Interviewer: The target is HybE, a [NiFe]-hydrogenase assembly chaperone from Methylocystis echinoides.

Target sequence: MNDDAARAIGAQLAEIYRRIWTVSMRDVPICNAALEVEAVGFRAYGRAAVGIVLTPWFMNLVIVDSVRESNLPAGIGAMTSVALPAGEVECVGAWLDGFGLLRACSLFSPMFDFAEMAVARTVAEEAMKALFVRPPGSESPDSPAGVGRRALLTGRLRHDEEILS

Starting minibinder: QRNYVYPPISEETKEELKEWLKERGLEADDEDVEKLFKLPNIESLINDVVANSPGLTAEDVKELYEIVKEYYQ

Predicted starting complex, target first:
Amino acid sequence: MNDDAARAIGAQLAEIYRRIWTVSMRDVPICNAALEVEAVGFRAYGRAAVGIVLTPWFMNLVIVDSVRESNLPAGIGAMTSVALPAGEVECVGAWLDGFGLLRACSLFSPMFDFAEMAVARTVAEEAMKALFVRPPGSESPDSPAGVGRRALLTGRLRHDEEILS
Amino acid sequence: QRNYVYPPISEETKEELKEWLKERGLEADDEDVEKLFKLPNIESLINDVVANSPGLTAEDVKELYEIVKEYYQ
Repeated sequence: MNDDAARAIGAQLAEIYRRIWTVSMRDVPICNAALEVEAVGFRAYGRAAVGIVLTPWFMNLVIVDSVRESNLPAGIGAMTSVALPAGEVECVGAWLDGFGLLRACSLFSPMFDFAEMAVARTVAEEAMKALFVRPPGSESPDSPAGVGRRALLTGRLRHDEEILS
Repeated sequence: QRNYVYPPISEETKEELKEWLKERGLEADDEDVEKLFKLPNIESLINDVVANSPGLTAEDVKELYEIVKEYYQ
């Protein structure tokens, strides 16, 4: 995995979710119509692509391994800890039609606290920066400014993507 | 988040959701439906359904919203 491949994965995810937004989610009451679909900050990390998918109804950290077609039942609905430079995050395996297996951690759901796209994008960018800052010696917590740590640990995608049964 | 204790899912609502899904080619038994209602919020439930069913229209998803909304407030 390299940074160009990771950005291409982000673009692919954004294209799929933009189609879902246009076809399935327009005018649905859970959506913030001030927002759009965007992939934010996708980069390579080890063998994975890591970035944020921002939509009118969620903001998720997404992790895509370079080998996506492993044994399907083992990945879908599975909760795993993913080690990022800032610490571990809990992710849930999910299946996305037209893409395959991914892992996701909910950052925001719903999205109504964002008055406009520029604000939501800035929060996603700050979250990506914060996730990739390794704390020196891990002491406490002069609470790194701009880190939405609490928001990063709320919510999860569910494993009912295990519709394979 | 504070008072998100949801009431038990009525059998009528479970059957309505199963029928709605089946009419759209999405097979689900009682166990599958129970799993959907264990999701922490309505956005997660709807996202799961649409992520696996890209052919649903916004009118379909509004119907889904109406079926499930009272259980999530």

Designer: Every structure and binding effect we discuss is predicted by computation, not measured.

Interviewer: Does predicted binding rise after the binder replacements Glu19Lys and Asn52Gln?

Designer: No, it falls steeply. Glu19, in helix 1, has no steady contact with the target, and Asn52, in helix 3, only grazes the target's Trp95. The variant has no reliable placement on the target, which such marginal contacts don't explain.

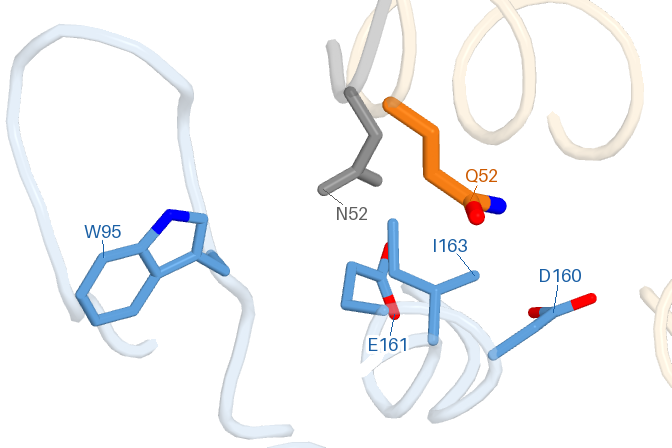
Asn52Gln overlaid on the parent's pose near target Trp95, with the old side chain gray, the new one orange and target residues blue. In every panel, a dashed line is a polar contact in that particular model; the discussion ignores those that don't recur across predictions.

Interviewer: What is the net effect of Leu56Tyr with Tyr65Ser?

Designer: A large predicted loss. In the parent, the backbone of loop residue Leu56 hydrogen-bonds to target Ser24, while Tyr65, in helix 4, rests on target Pro29 and Ile30. The variant finds no convincing pose. Serine may cover that nonpolar patch poorly, but either replacement could be responsible.

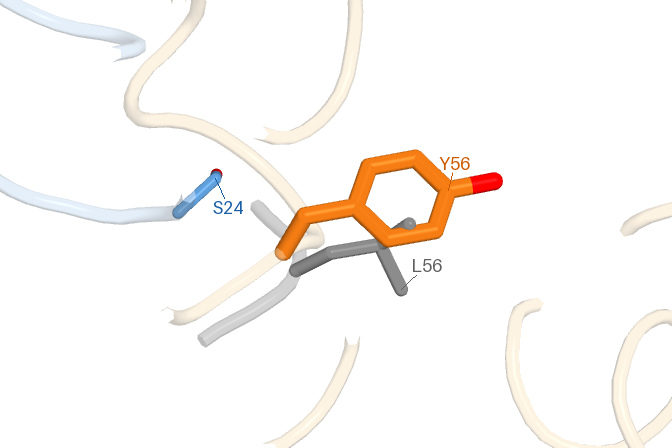
Leu56Tyr overlaid on the parent's pose, with target Ser24.

Interviewer: Do Leu26Ile and Ala51Glu enhance binding?

Designer: No, they sharply reduce it in the model. Loop residue Leu26 makes no lasting target contact, whereas Ala51, in helix 3, shares a backbone-to-backbone hydrogen bond with target Asp97. The variant's placement is uncertain, so I can't tell how the longer, charged glutamate would sit.

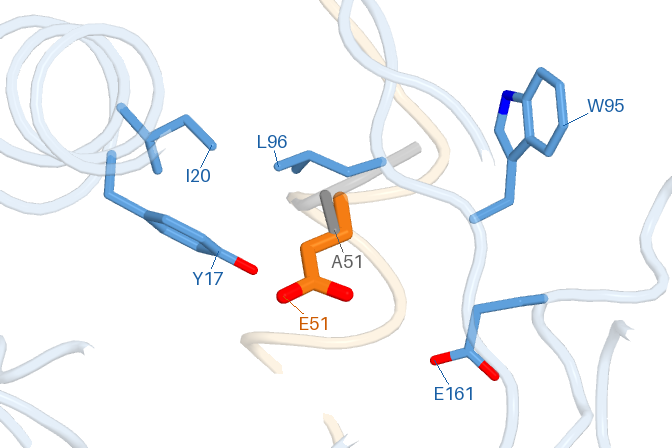
Ala51Glu overlaid on the parent's pose, with target Tyr17, Ile20, Trp95 and Leu96.

Interviewer: With Asn41Asp and Ser44Gln, is binding tightened or loosened?

Designer: Much loosened, by the look of the prediction. Asn41, in the loop before helix 3, brushes target Ser109, and Ser44, within that helix, holds no steady contact. No dependable pose emerges. Aspartate adds charge and removes a side-chain hydrogen-bond donor, though this pair can't show whether that matters.

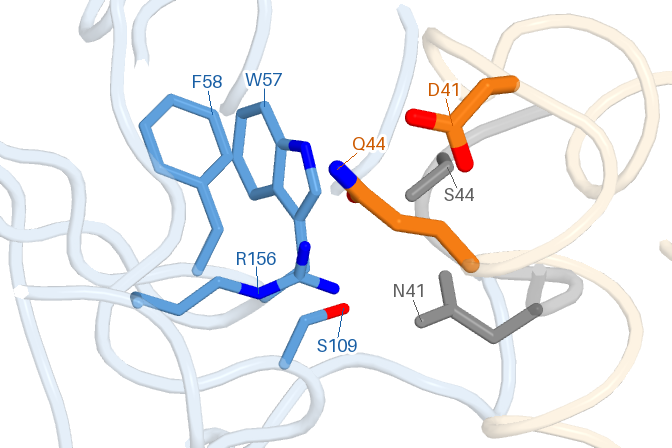
Ser44Gln and Asn41Asp, with target Trp57, Phe58 and Ser109.

Interviewer: Does binding rise after Ser53Lys and Gly55Asp?

Designer: Yes, it is predicted to rise, and this variant becomes the parent. Both sit in the loop between helices 3 and 4, where neither original residue steadily touches the target. Lys53 still doesn't, and Asp55 just skims target Val23 and Ser24. Between them, however, binder Pro54 gains packing on target Ile20 and a backbone hydrogen bond to Ser24. I infer that the pair seats the loop better against that target helix.

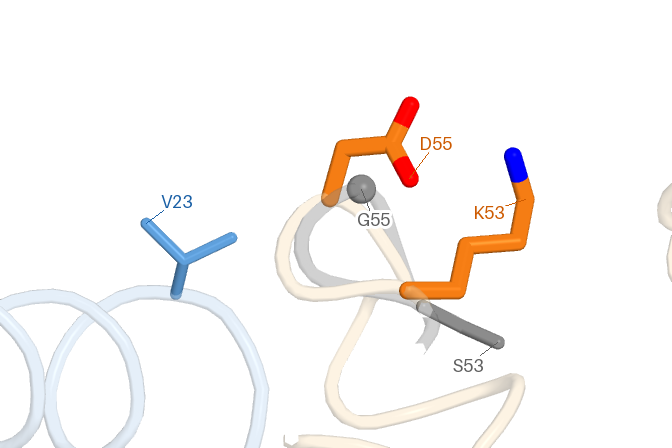
Gly55Asp and Ser53Lys, with target Val23.

Interviewer: What is the net effect of Ala51Glu with Tyr65Glu?

Designer: A heavy loss of predicted binding. The parent's Ala51 lies against target Leu96 while bonding to the Asp97 backbone, and its Tyr65 covers target Pro29 and Ile30. The variant has no trustworthy pose. A carboxylate seems a poor substitute for a ring on that patch, although its effect isn't isolated.

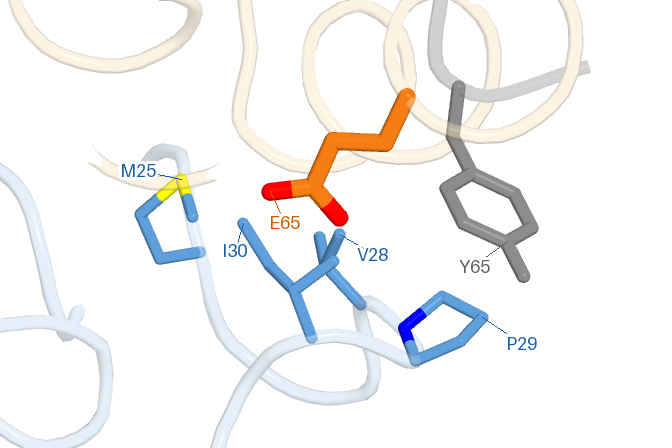
Tyr65Glu overlaid on the parent's pose, with target Val28, Pro29 and Ile30.

Interviewer: Do Ile42Lys and Glu43Arg enhance binding?

Designer: No, modelled binding drops a long way. At the start of helix 3, Ile42 grazes target Ile30, and Glu43 packs against target Ile30, Ser109 and Pro110. The variant can't be placed with confidence. Two long, positive side chains may suit this largely nonpolar spot badly.

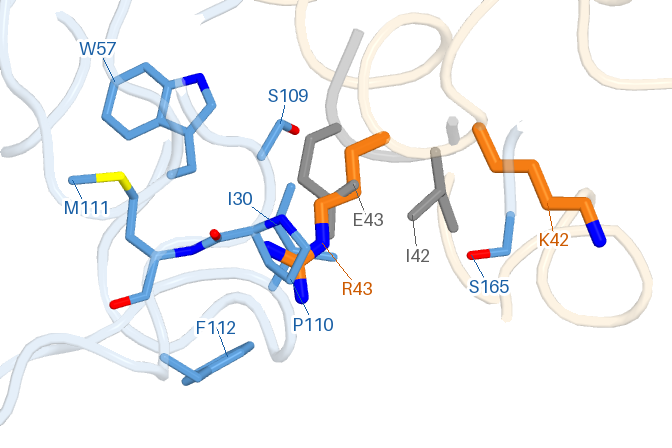
Glu43Arg and Ile42Lys overlaid on the parent's pose, with target Ile30, Ser109 and Pro110.

Interviewer: Do Pro40His and Thr57Asn tighten or loosen binding?

Designer: They appear to loosen it greatly in the model. Both are in loops. Position 40 has no steady target contact before or after, and asparagine at 57 brushes target Val23 and Ser24 just as threonine does. Yet the binder shifts. The contacts don't explain it, but proline restricts the backbone, so losing it might alter the approach to helix 3.

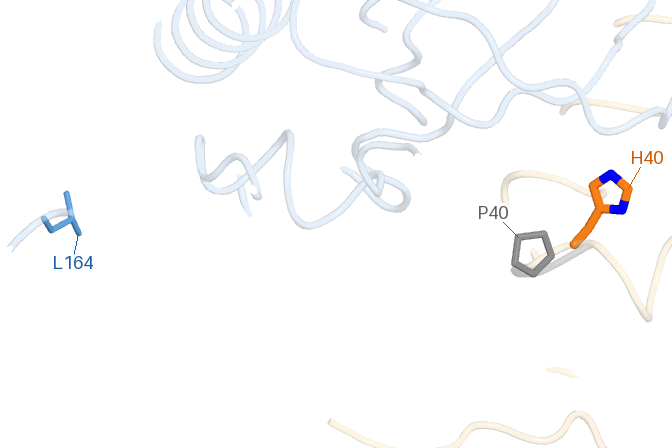
Pro40His, with target Leu164.

Interviewer: Does binding rise after Val5Phe and Leu56Phe?

Designer: No, it is predicted to fall sharply. Val5, in the opening loop, has no regular target partner, while Leu56 supplies its backbone bond to target Ser24. Again there is no reliable pose. Both aromatics tried at 56 accompany a large loss, so a ring might disturb that loop, but neither comes alone.

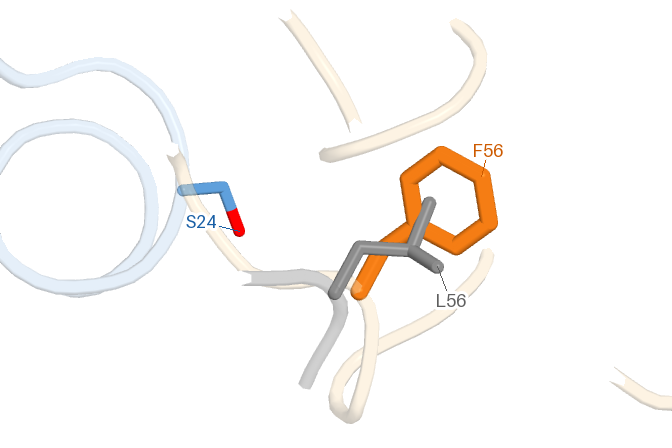
Leu56Phe overlaid on the parent's pose, with target Ser24.

Interviewer: What is the net effect of Pro40Lys with Ala51Val?

Designer: A large computed loss. Lys40, like the proline, has no steady target contact. Val51 keeps alanine's contact with target Leu96 and reaches Tyr17, but the backbone bond to Asp97 disappears. The pose moves, and binder Val50 loses target Ile20. Branching close to the backbone may hinder a close approach here, although the lost proline could also contribute.

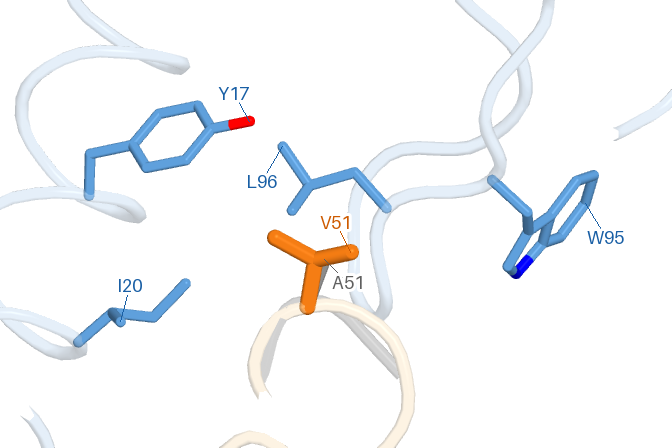
Ala51Val, with target Tyr17, Ile20, Trp95 and Leu96.

Interviewer: Do Pro54Glu and Ile67Leu enhance binding?

Designer: No, predicted binding is far weaker. Ile67, in helix 4, doesn't steadily engage the target, but Pro54 nestles against target Ile20 and Asp97 and bonds through its backbone to Ser24. The variant has no credible placement. Glutamate could both relax the loop and repel Asp97, making it my likelier suspect.

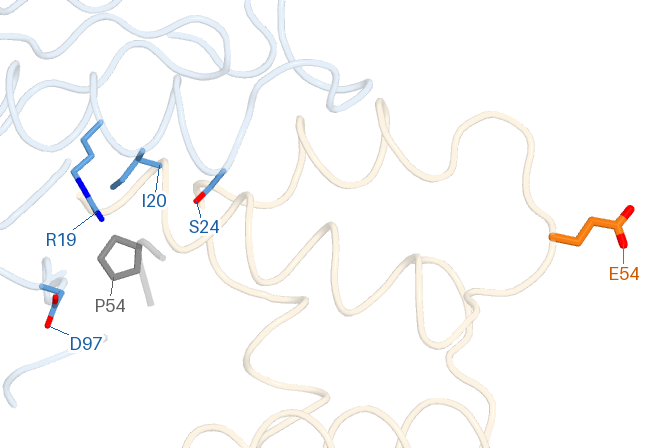
Pro54Glu overlaid on the parent's pose, with target Ile20, Ser24 and Asp97.

Interviewer: With Pro40Ser and Ile42Thr, is binding tighter or looser?

Designer: Far looser, going by the prediction. Position 40 still has no steady partner, the smaller, more polar Thr42 loses isoleucine's light touch on target Ile30, and the binder moves. That is little direct contact to lose, which again suggests a role for Pro40 in shaping the binder.

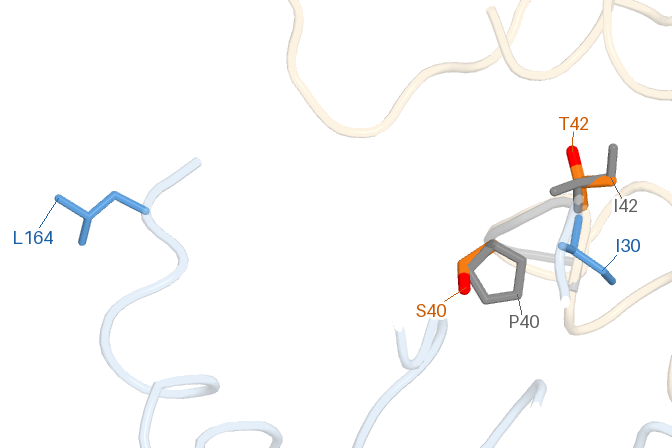
Pro40Ser and Ile42Thr, with target Ile30 and Leu164.

Interviewer: Does binding rise after Pro40Lys and Tyr65Phe?

Designer: No, it falls markedly in the model. Phe65 lies on target Pro29 and Ile30 as tyrosine does, and Lys40 finds no lasting contact. Even with that packing preserved, the pose shifts, as it does in every variant lacking Pro40. That points toward the proline without clearing the loss of tyrosine's hydroxyl.

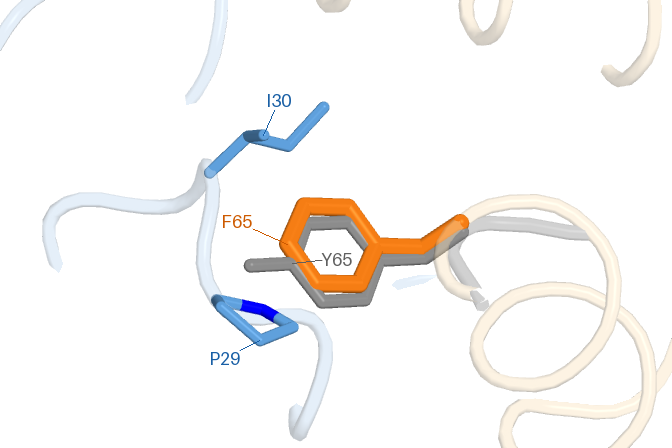
Tyr65Phe, with the parent overlaid on the new pose and target Pro29 and Ile30 drawn.

Interviewer: What is the net effect of Ala51Ile with Tyr65Ile?

Designer: A steep predicted loss. Ile51 touches target Tyr17 and Ala94 as well as Leu96, but lacks the backbone bond to Asp97. Ile65 keeps target Ile30 and loses Pro29. As the binder shifts, its Leu36 meets target Ile76, but its Val50 leaves Met25, its Pro54 leaves Asp97, and its Ala58 loses a backbone bond to Val23. The new nonpolar contacts apparently can't make up for the original fit.

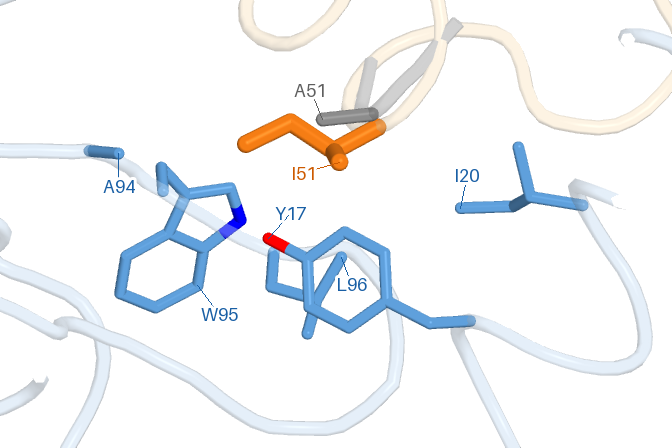
Ala51Ile, with target Tyr17, Ala94 and Leu96.

Interviewer: Do Asp32Met and Ala58Arg enhance binding?

Designer: Yes, they enhance predicted binding, and both pass into the new parent. Position 32, in helix 2, makes no steady target contact either way. At the start of helix 4, Arg58 retains alanine's backbone bond to target Val23, adds packing against Ser24 and Arg26, and forms a salt bridge with Asp27. Its long, positively tipped side chain plausibly explains the gain, though Met32 may help indirectly.

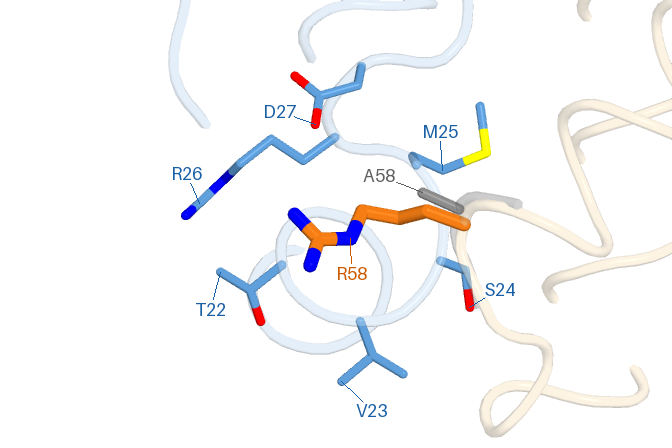
Ala58Arg, with target Val23, Ser24, Arg26 and Asp27.

Interviewer: Do Thr13Leu and Ala51Glu tighten or loosen binding?

Designer: They loosen it considerably, as modelled. Thr13, in helix 1, has no steady target contact, while Ala51 still meets target Leu96 and Asp97. The variant settles into no clear pose. Position 51 is the one at the interface, but that doesn't establish it as the cause.

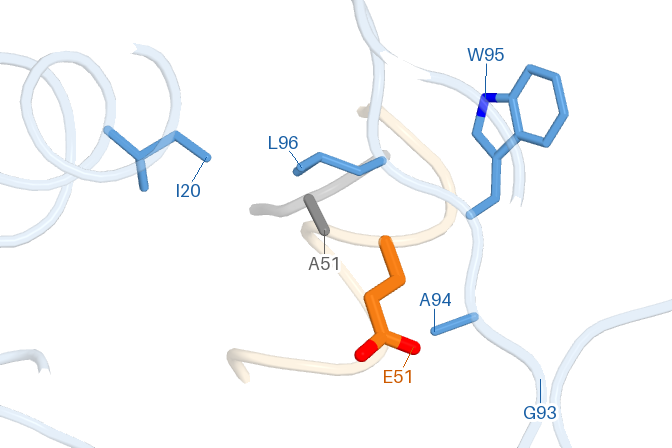
Ala51Glu overlaid on the parent's pose, with target Ile20, Trp95 and Leu96.

Interviewer: Does binding rise after Ser44Gln and Ala51Glu?

Designer: No, predicted binding stays about flat, so the parent is kept. Glu51 preserves the Leu96 packing and the Asp97 backbone bond, and it both leans on and hydrogen-bonds to target Tyr17. Gln44 grazes target Ser106 and Ser109, where serine has no steady contact. Binder Asn41 gains hydrogen bonds to Ser109, while binder Glu43 stops packing there. So glutamate can fit at 51, at least alongside Gln44, but the added bonds bring no clear advantage.

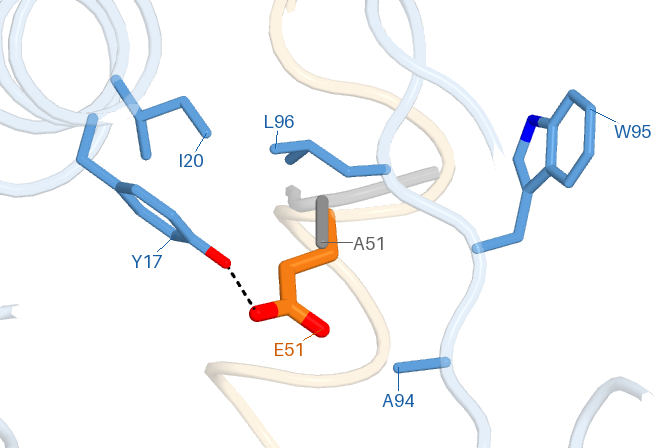
Ala51Glu, with target Tyr17, Ile20, Trp95 and Leu96.

Interviewer: What is the net effect of Asn41Asp with Ala51Glu?

Designer: A large predicted loss. The parent's Asn41 brushes target Ser109 and its Ala51 meets Leu96 and Asp97, but the variant has no dependable pose. Both pairs containing Asp41 behave this way, whereas Glu51 is tolerated once. That casts suspicion on the aspartate without isolating it.

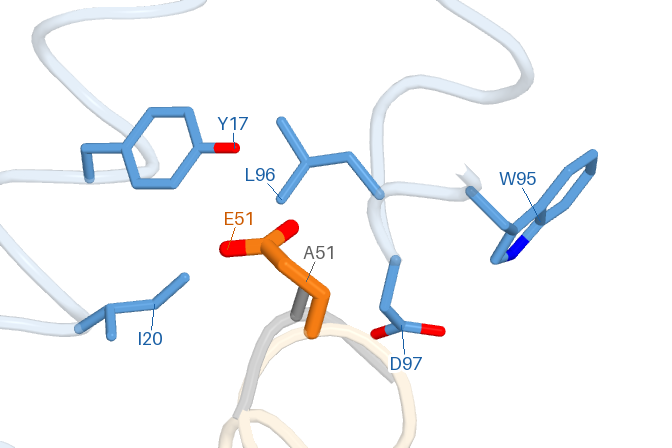
Ala51Glu overlaid on the parent's pose, with target Tyr17, Leu96 and Asp97.

Interviewer: Which design is best overall?

Designer: The one carrying Ser53Lys, Gly55Asp, Asp32Met and Ala58Arg. It is predicted to bind far better than the starting design, with a confidently modelled interface.

Its sequence is: QRNYVYPPISEETKEELKEWLKERGLEADDEMVEKLFKLPNIESLINDVVANKPDLTREDVKELYEIVKEYYQ

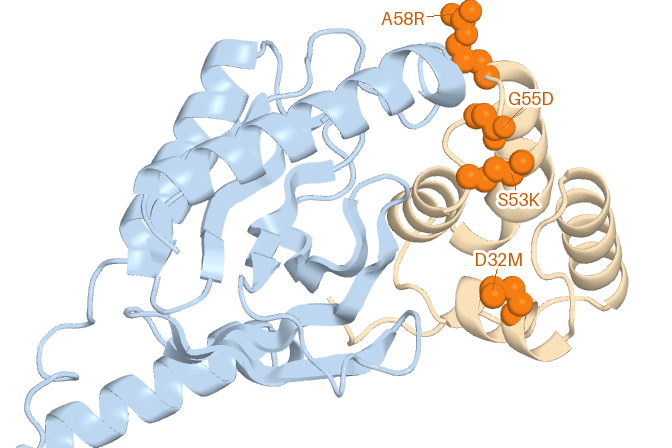
The whole final complex, with the target pale blue, the binder pale orange and side chains that differ from the start as orange spheres.

Interviewer: What does this target want from a binder?

Designer: The predictions favor an interface carried by helices 3 and 4 and the loop between them. In helix 3, nonpolar Ile46 and Val50 cover the target's Ile20, Met25 and Ile30. Polar residues flank them: Glu43 hydrogen-bonds to target Ser109, and Asn47 hydrogen-bonds to target Trp57 while resting on Phe58. Position 51 needs a side chain that allows the backbone bond to target Asp97, which alanine does and glutamate sometimes can.

In the loop, they favor Pro54 and Leu56, both bonding through their backbones to target Ser24, together with the Lys53 and Asp55 pair. In helix 4, they favor a long, positive Arg58 reaching target Asp27, Val61 and Lys62 lying against target Val28, and Tyr65's ring over target Pro29 and Ile30.

Because replacements come in pairs, the cautions are tentative. The predictions discourage replacing Pro40 or Pro54, and putting aspartate at 41, positive charges at both 42 and 43, valine or isoleucine at 51, aromatics at 56, or a non-aromatic residue at 65. They favor adding contacts while keeping the existing backbone hydrogen bonds in place.